# Side-chain swaps in a nanobody against LpxI

The target was the UDP-2,3-diacylglucosamine diphosphatase LpxI from Alphaproteobacteria.

Target sequence: MAEKIGLLAGRGDLPKRIIDQCVKEGRPFHIIAFKDQTDPELVKNHPHTWVRLGAAGKTIAILKEQQALTLLMAGRIQRPSMLSIRPDTWGLKFLAKTGAGAFGDDGLLSHIIDALEKEGFKVIGAHDILDDLLAPAGILGTVEPDLQAQQDMEKGIKIAHEIGALDIGQAVVIQAGLVLAVEAIEGTDKMLERCKFVAREGLGGVLIKAKKPKQEKRADLPTIGIDTVENVKSAGLRGIAVEANGSIIVDRDRVIDRANELGLFVVGLKP

Starting nanobody: QVQLQESGGGLVQAGGSLRLSCAASGNIDGFGRVGWYRQAPGKEREFVAAIDFLEVTNYADSVKGRFTISRDNAKNTVYLQMNSLKPEDTAVYYCASGNGKYWGQGTQVTVSS

The two are predicted to dock like this:
């Protein structure tokens, strides 16, 4: 029998896709909706409880009362000011126990997951519920990368991993061996916009996006979607490469179909 | 344009082995994903196995565990190692690339009982 899902829902489309899949399968679930974070329209017709972001102990109690012991964290949380968080007793104990060393995004999520597991929960990733969410290895569409693009992907994945190890970003654009752009705080879409102004003559570059080495697989994986495909084309690039089994392709069939229409390759690179 | 040449076919007893080769020449940009297909007399051509430049492989259910596809990028060659051959494996084997745009001439494999 399918285990009841406790969904900790942030912003974005991923929580909706998980809810829709649970409904389709007839899988029981309960949504924890965070005040000022979770879209009310997402939850209004589904079993849910509203909590403030800092009410971790209350959240745990609700999930145990609901027998929703398999947890899935999905969607973005916009960090509020420290004054608005107001951690409860459980949250204060967690912060005291983890200390200042947990302030990196990657470290914080891992500590939260560890703490939830110590409370008796099983934490899973979105890819455990949504089939075909993670990029497979290999050429994913009908367009094949040429030899230069293959070399650019090999160079780009190494660079993306090094930048990720420094917690700078997780995407780069390579054109004929030349690094055109490196993602930082601005994100992939903004990086792609500026590629138009630095691109060289010849075949367009390749976007390479990879998982950061310390990234928590169950809660924070690099993602591409239909907008990424459109932005890659608009930036004059000729293809996309992502780390296989470490990257999310949202609505994969649609993404691949659109890439094929636009003459763009999509490749899952082995790490 | 890539040009494909198969070799390694022949006559073999049931339970035996053969290794087919598909060598590429010309413009090898079309050699990124290579597949083996086979066609027995009076039957439709069927997929056997494929491999891409990342060495990601796919196999037809009928050959899984018996056939192994591999590639040597230094030689621009793809291999099909066929073990535990059965009479129903008898066919002309074709190498193809470019999503079916480029085909070799085929090599005959005959498995006798």
């Amino acid at each position: 029998m399918a285990e009841k899902i406790g969904l900790l829902a942030g912003r974005g489309d991923l929580p909706k896709r998980i809810i829709d899949q649970c409904v389709k399968e007839g899988r029981p679930f309960h949504i924890i909706a965070f005040k000022d974070q979770t879209d009310p329209e997402l939850v209004k017709n589904h079993p849910h409880t509203w909590v403030r972001l800092g009410a971790a102990g209350k959240t745990i109690a609700i999930l145990k009362e609901q027998q929703a012991l398999t947890l899935l964290m999905a969607g973005r949380i916009q960090r509020p000011s420290m004054l608005s968080i107001r951690p409860d007793t459980w949250g204060l104990k967690f912060l005291a126990k983890t200390g200042a060393g947990a302030f990196g995004d990657d470290g914080l999520l891992s500590h939260i997951i560890d703490a939830l597991e110590k409370e008796g929960f099983k934490v899973i990733g979105a890819h455990d519920i949504l089939d075909d969410l993670l990029a497979p290895a290999g050429i994913l569409g009908t367009v094949e990368p040429d030899l230069q693009a293959q070399q650019d992907m090999e160079k780009g994945i190494k660079i993306a991993h090094e930048i990720g190890a420094l917690d700078i970003g997780q995407a780069v654009v390579i054109q004929a061996g030349l690094v055109l752009a490196v993602e930082a705080i601005e994100g992939t879409d903004k990086m792609l916009e500026r590629c138009k102004f630095v691109a060289r003559e010849g075949l367009g570059g390749v976007l390479i996006k990879a998982k950061k080495p310390k990234q928590e697989k169950r809660a924070d994986l690099p993602t591409i979607g239909i907008d990424t495909v459109e932005n890659v084309k608009s930036a004059g690039l000729r293809g996309i490469a992502v780390e296989a089994n470490g990257s999310i392709i949202v609505d994969r069939d649609r993404v691949i179909d659109r890439a094929n229409e636009l003459g763009l390759f999509v490749v899952g690179l082995k790490p | 344009q890539v040009q494909l040449q198969e070799s390694g076919g022949g006559l073999v007893q049931a339970g035996g082995s053969l290794r087919l080769s598909c060598a590429a020449s010309g413009n090898i940009d079309g050699f990124g994903r290579v597949g083996w297909y086979r066609q027995a007399p009076g039957k439709e051509r069927e997929f056997v196995a494929a491999i891409d430049f990342l060495e990601v492989t796919n196999y037809a259910d009928s050959v899984k565990g018996r056939f192994t596809i591999s590639r040597d990028n230094a030689k621009n060659t793809v291999y099909l190692q066929m073990n535990s051959l059965k009479p129903e494996d008898t066919a002309v084997y074709y190498c193809a690339s470019g999503n079916g745009k480029y085909w070799g001439q085929g090599t005959q494999v005959t498995v006798s009982s």

Every verdict on binding here was computed from the interface of a predicted structure, and nothing was measured.

## The CDR1 loop

The first trial, Ile28Phe in the binder's CDR1 (numbered sequentially along the chain), came out ahead of the starting design in the prediction. Ile28 had rested against the target's Leu147, whereas the phenylalanine found no lasting partner. Elsewhere, the binder's Phe53 reached the target's Val267, and its Asn99 gained a backbone hydrogen bond to Glu144. The binder's Asp29 also drew near the like-charged Asp146 of the target. Any benefit therefore seemed indirect, perhaps from a shift in how the loops sat. This variant became the template, the design on which further swaps were made.

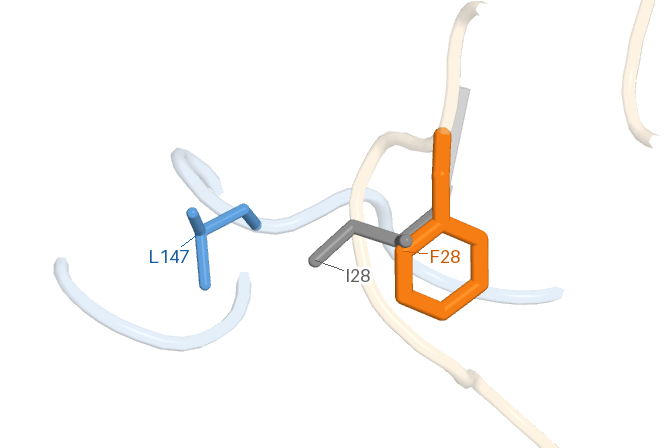
Ile28Phe beside the target's Leu147, with the old side chain in gray, the new one in orange and target residues in blue. The close-ups each come from a single predicted structure, whose polar contacts are dashed; the text follows the consensus of the predictions, so the two can differ.

Gly32Tyr fell far behind the template in the prediction. The glycine had only grazed the target's Ile139, Glu144, Pro145 and Gln150, and with tyrosine the binder could not be placed reliably. The light contact may have reflected glycine's lack of a side chain, in a space still too small for a ring.

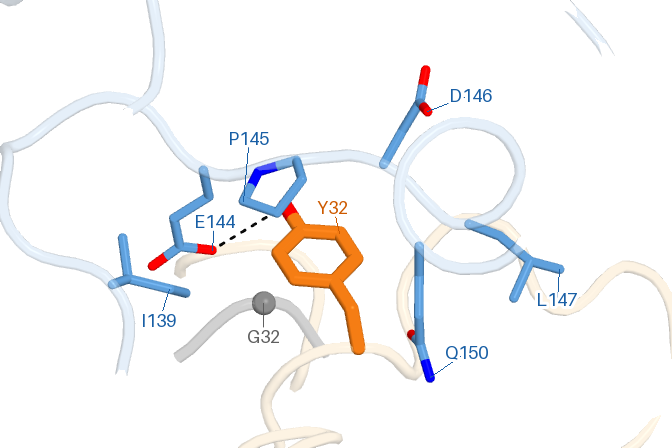
Gly32Tyr with the target's Ile139, Glu144, Pro145 and Gln150.

With Phe31Leu, the prediction stayed about level. Both side chains merely brushed the target's Gln150, suggesting that the ring had contributed little. The backbone hydrogen bond between the binder's Asn99 and the target's Glu144 disappeared at no evident cost. The template kept Phe31.

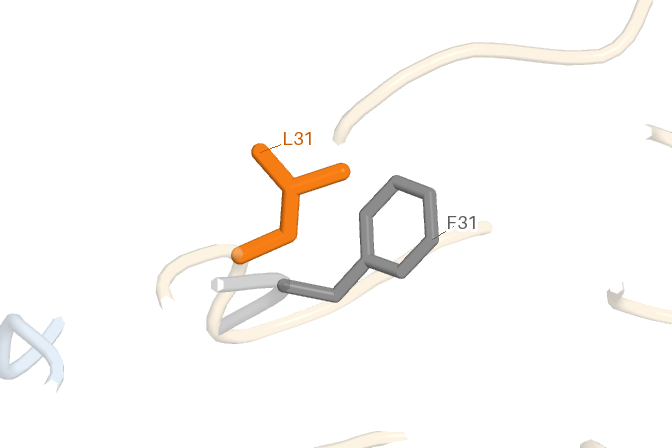
Phe31Leu, with no target residue close enough to be drawn.

## Around the target's Ile139 and Glu144

Arg33Ser + Asp52Asn, spanning CDR1 and CDR2, came out far behind. The binder's Arg33 had hydrogen-bonded to the target backbone at Ile139 and Gly141, and through its own backbone to Glu144. Asp52 had also bonded to the Ile139 backbone, and both residues had leaned on Ile139. The variant gave no dependable binding arrangement. Serine lacks arginine's reach and asparagine lacks aspartate's charge, so either swap could have disturbed this polar network, and the trial did not separate them.

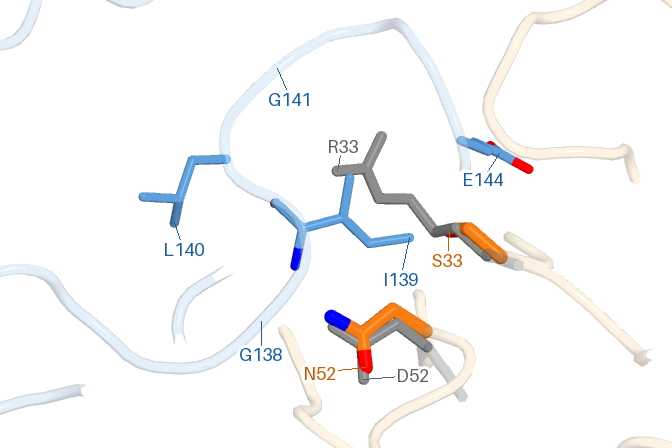
Arg33Ser + Asp52Asn laid onto the template's pose, with the target's Ile139, Gly141 and Glu144.

The pair Phe31Leu + Gly32Ala moved ahead in the prediction and became the template. Leu31 had no persistent target contact, while Ala32 settled against the target's Glu144, which glycine had only skimmed. The gain came even though the binder's Arg33 lost its hydrogen bonds to Ile139 and Glu144. Since Phe31Leu alone had changed little, the alanine was the likelier cause. Its methyl group may have filled a small gap or steadied the loop.

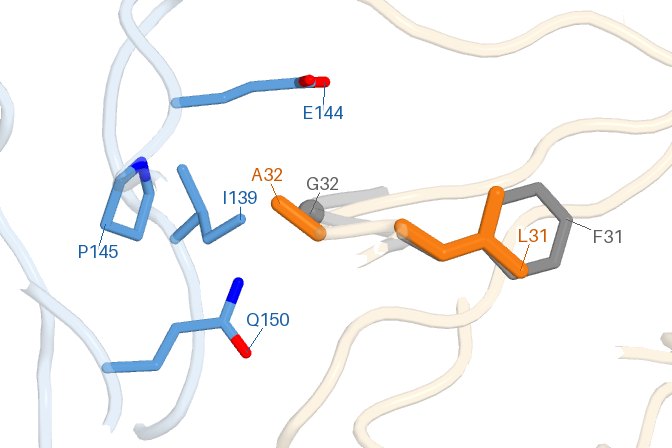
Phe31Leu + Gly32Ala with the target's Ile139, Glu144, Pro145 and Gln150.

Arg33His left the design behind the template. Arginine had still been lying against the target's Ile139, but histidine made only glancing contact with Ile139 and Glu144. A shorter, stiffer and largely uncharged side chain probably could not follow this surface as well. New packing between the binder's Leu54 and the target's Gly138 did not compensate, and Arg33 stayed.

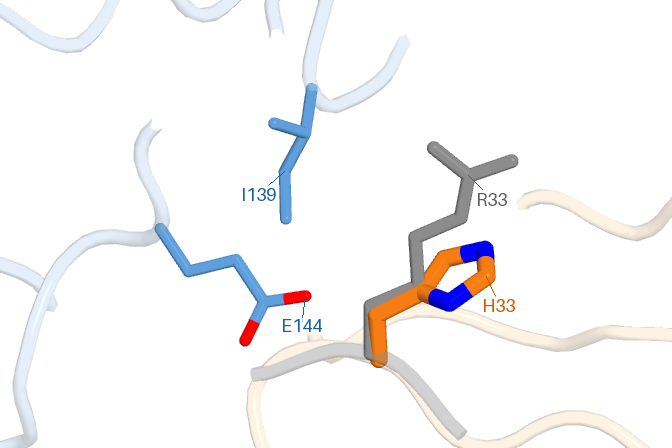
Arg33His with the target's Ile139 and Glu144.

## The surfaces on either side of the target's Pro145

The prediction put Phe53Tyr, in CDR2, roughly even with the template. Phe53 had covered a largely nonpolar patch formed by the target's Ile139, Pro145, Gln150, Met153 and Val267. Tyrosine retained the contacts with Ile139 and Gln150 but not the rest. The contacts did not explain why this cost so little, although an aromatic ring was preserved. The swap was not carried forward.

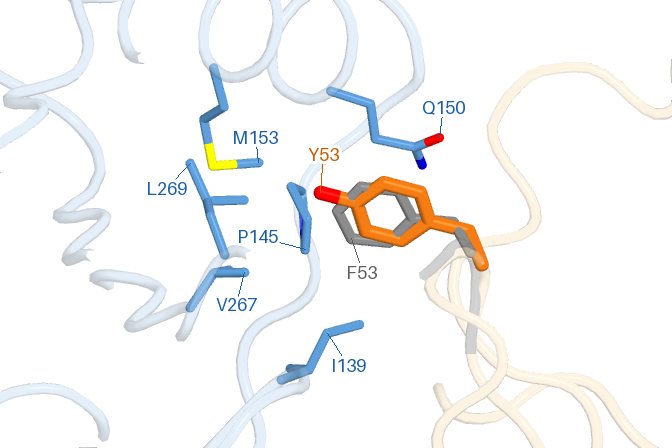
Phe53Tyr with the target's Ile139, Pro145, Gln150, Met153 and Val267.

Ala32Leu + Asn99Glu landed far behind, and the model no longer settled on a clear complex. Ala32 had sat against the target's Glu144, while Asn99, in CDR3, had hydrogen-bonded to the backbone of Thr142 and through its own backbone to Glu144. Leucine added bulk, and glutamate replaced a hydrogen-bond donor with a negative charge near an acidic residue. This trial alone could not apportion the loss.

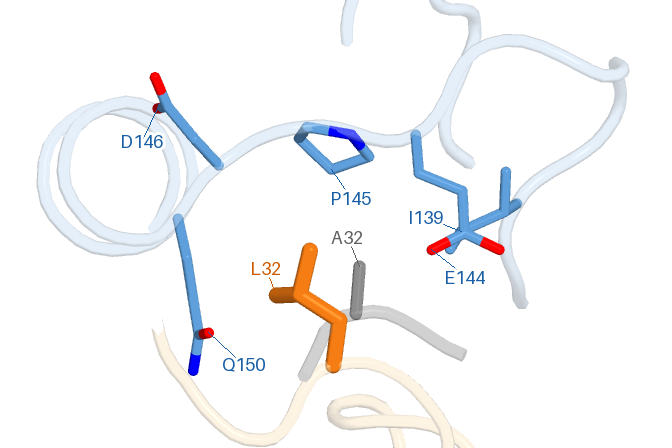
The Ala32Leu swap of this pair, with the target's Ile139, Glu144, Pro145 and Gln150.

On its own, Ala32Leu also came out far behind. Alanine's fit against the target's Glu144 gave way to an uncertain placement of the whole binder, presumably because the branched side chain had no room. Leucine was thus enough to account for the preceding result, leaving the effect of Asn99Glu unknown.

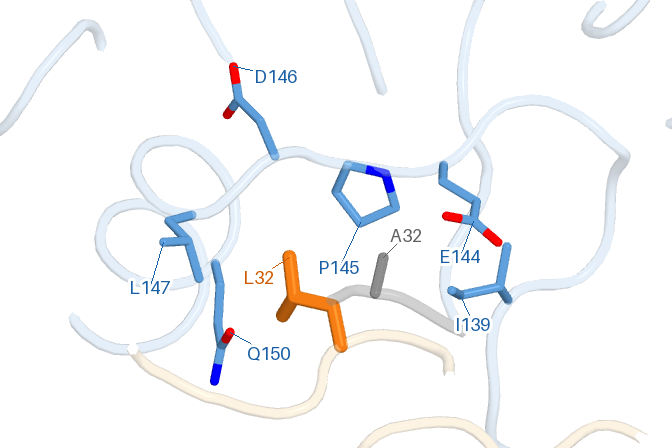
Ala32Leu with the target's Glu144, Pro145, Asp146 and Leu147.

For Ala32Lys + Gly98Asn, the prediction dropped far behind the template. Ala32 had pressed on the target's Glu144 and the binder's Gly98 had just reached it, but the variant had no trustworthy docked position. Lysine might in principle pair with that glutamate, yet its length probably posed the same problem as leucine's bulk. The asparagine may also have crowded the site or strained CDR3.

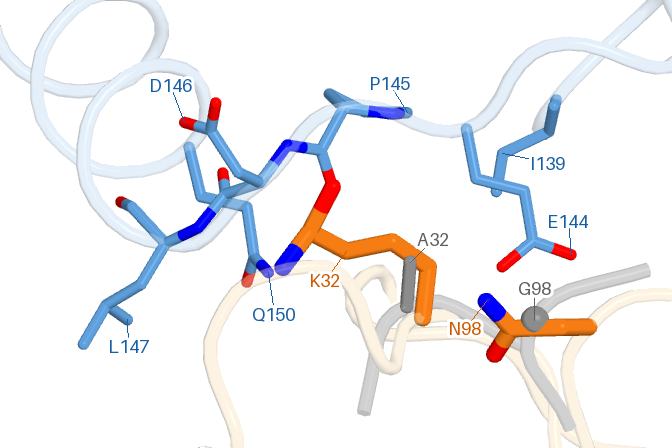
Ala32Lys + Gly98Asn with the target's Ile139, Glu144, Pro145 and Asp146.

Ala32Phe trailed the template by a wide margin. Again the contact with the target's Glu144 was replaced by no well-defined complex. Aromatic, aliphatic and charged side chains had now all fared badly here, which pointed to size as the limit. The template retained Ala32.

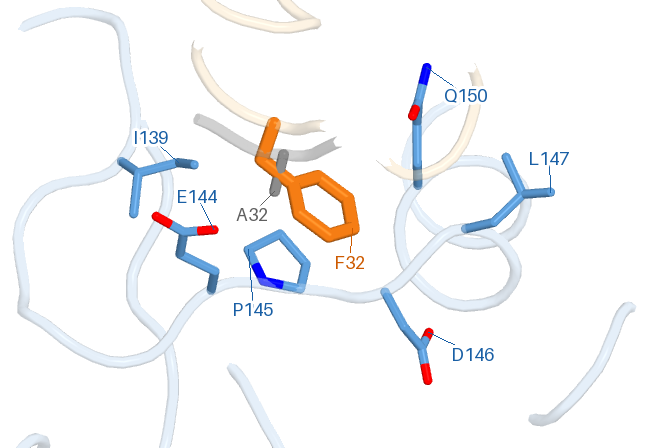
Ala32Phe with the target's Ile139, Glu144, Pro145 and Gln150.

## The Met153 patch and the Leu147 edge of the target

Phe53Gln came out far behind in the prediction. Without the ring that had spanned the target's Ile139, Pro145, Gln150, Met153 and Val267, the binder's position became uncertain. A flexible polar amide offers little flat nonpolar surface and is costly to bury, which probably made it a poor match for this patch.

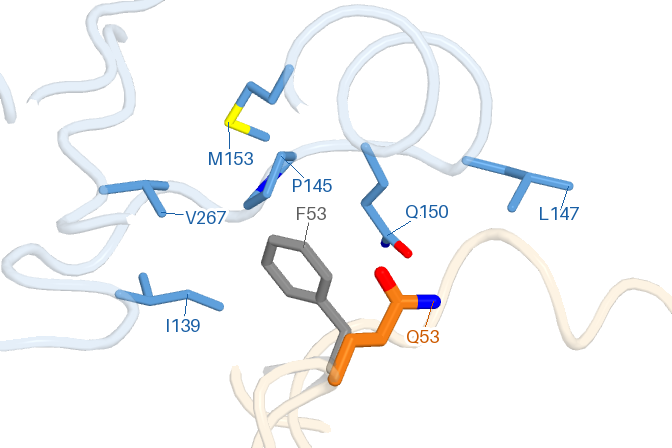
Phe53Gln laid onto the template's pose, with the target's Ile139, Pro145, Gln150, Met153 and Val267.

Phe53Trp made little difference to the prediction. The indole covered the same target residues as phenylalanine, and the binder's Asp29 gained a backbone-to-backbone hydrogen bond with the target's Leu147. The patch appeared to accept a larger ring without rewarding it, so Phe53 remained.

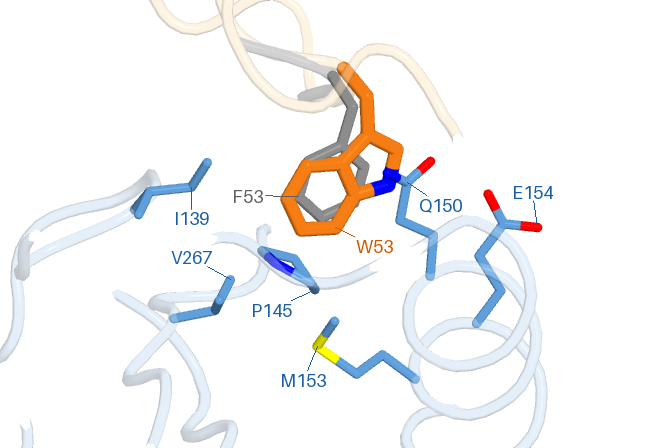
Phe53Trp with the target's Ile139, Pro145, Gln150, Met153 and Val267.

Phe28Thr came out ahead and was adopted. Neither residue held a stable contact with the target, but the backbone hydrogen bond between the binder's Asp29 and the target's Leu147 appeared again. That bond had brought no clear gain with Trp53, so the contacts did not fully explain the improvement.

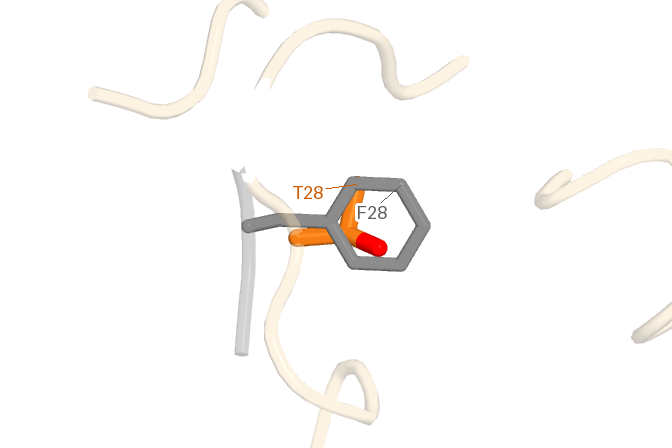
Phe28Thr, with no target residue near enough to be shown.

## What the target wants from a binder

The best design carried Ile28Thr + Phe31Leu + Gly32Ala relative to the start. It came out far ahead of the starting nanobody in the prediction, with a confidently modelled interface.

Final nanobody: QVQLQESGGGLVQAGGSLRLSCAASGNTDGLARVGWYRQAPGKEREFVAAIDFLEVTNYADSVKGRFTISRDNAKNTVYLQMNSLKPEDTAVYYCASGNGKYWGQGTQVTVSS

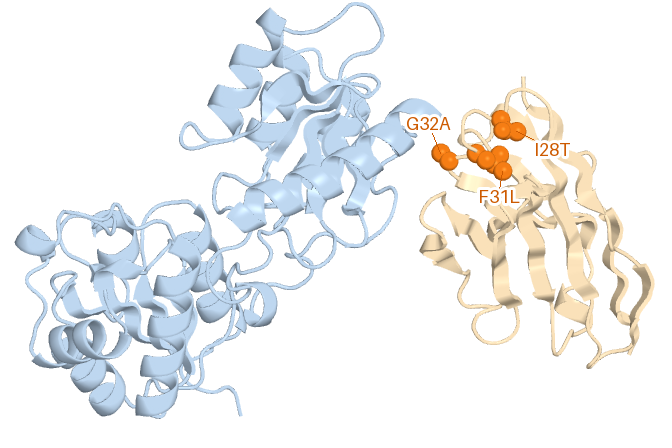
The whole final complex, with the target in pale blue, the binder in pale orange and the side chains that differ from the start as orange spheres.

The predictions favored an aromatic ring at binder position 53, over the target's Ile139, Pro145, Gln150, Met153 and Val267, with phenylalanine, tyrosine and tryptophan about equal. At position 32 they favored alanine, snug against Glu144 and Pro145, and at position 33 the long arginine along Ile139. Position 31 accepted phenylalanine or leucine, and threonine did best at 28 without steadily touching the target.

The remaining contacts relied heavily on the target's backbone, which took hydrogen bonds from the binder's Asp52 at Ile139, Asn99 at Thr142 and Asp29 at Leu147, the last despite the nearby charge of Asp146. The binder's nonpolar Leu54 and Val56 lay against the target's Leu269 and Ala137–Gly138, respectively, and the Leu54 backbone bonded to Lys270. None of these binder residues was varied alone, so their individual importance remained open.

The predictions weighed against side chains larger than alanine at binder position 32, a polar amide in place of the ring at 53, histidine at 33, and replacing Arg33 and Asp52 together.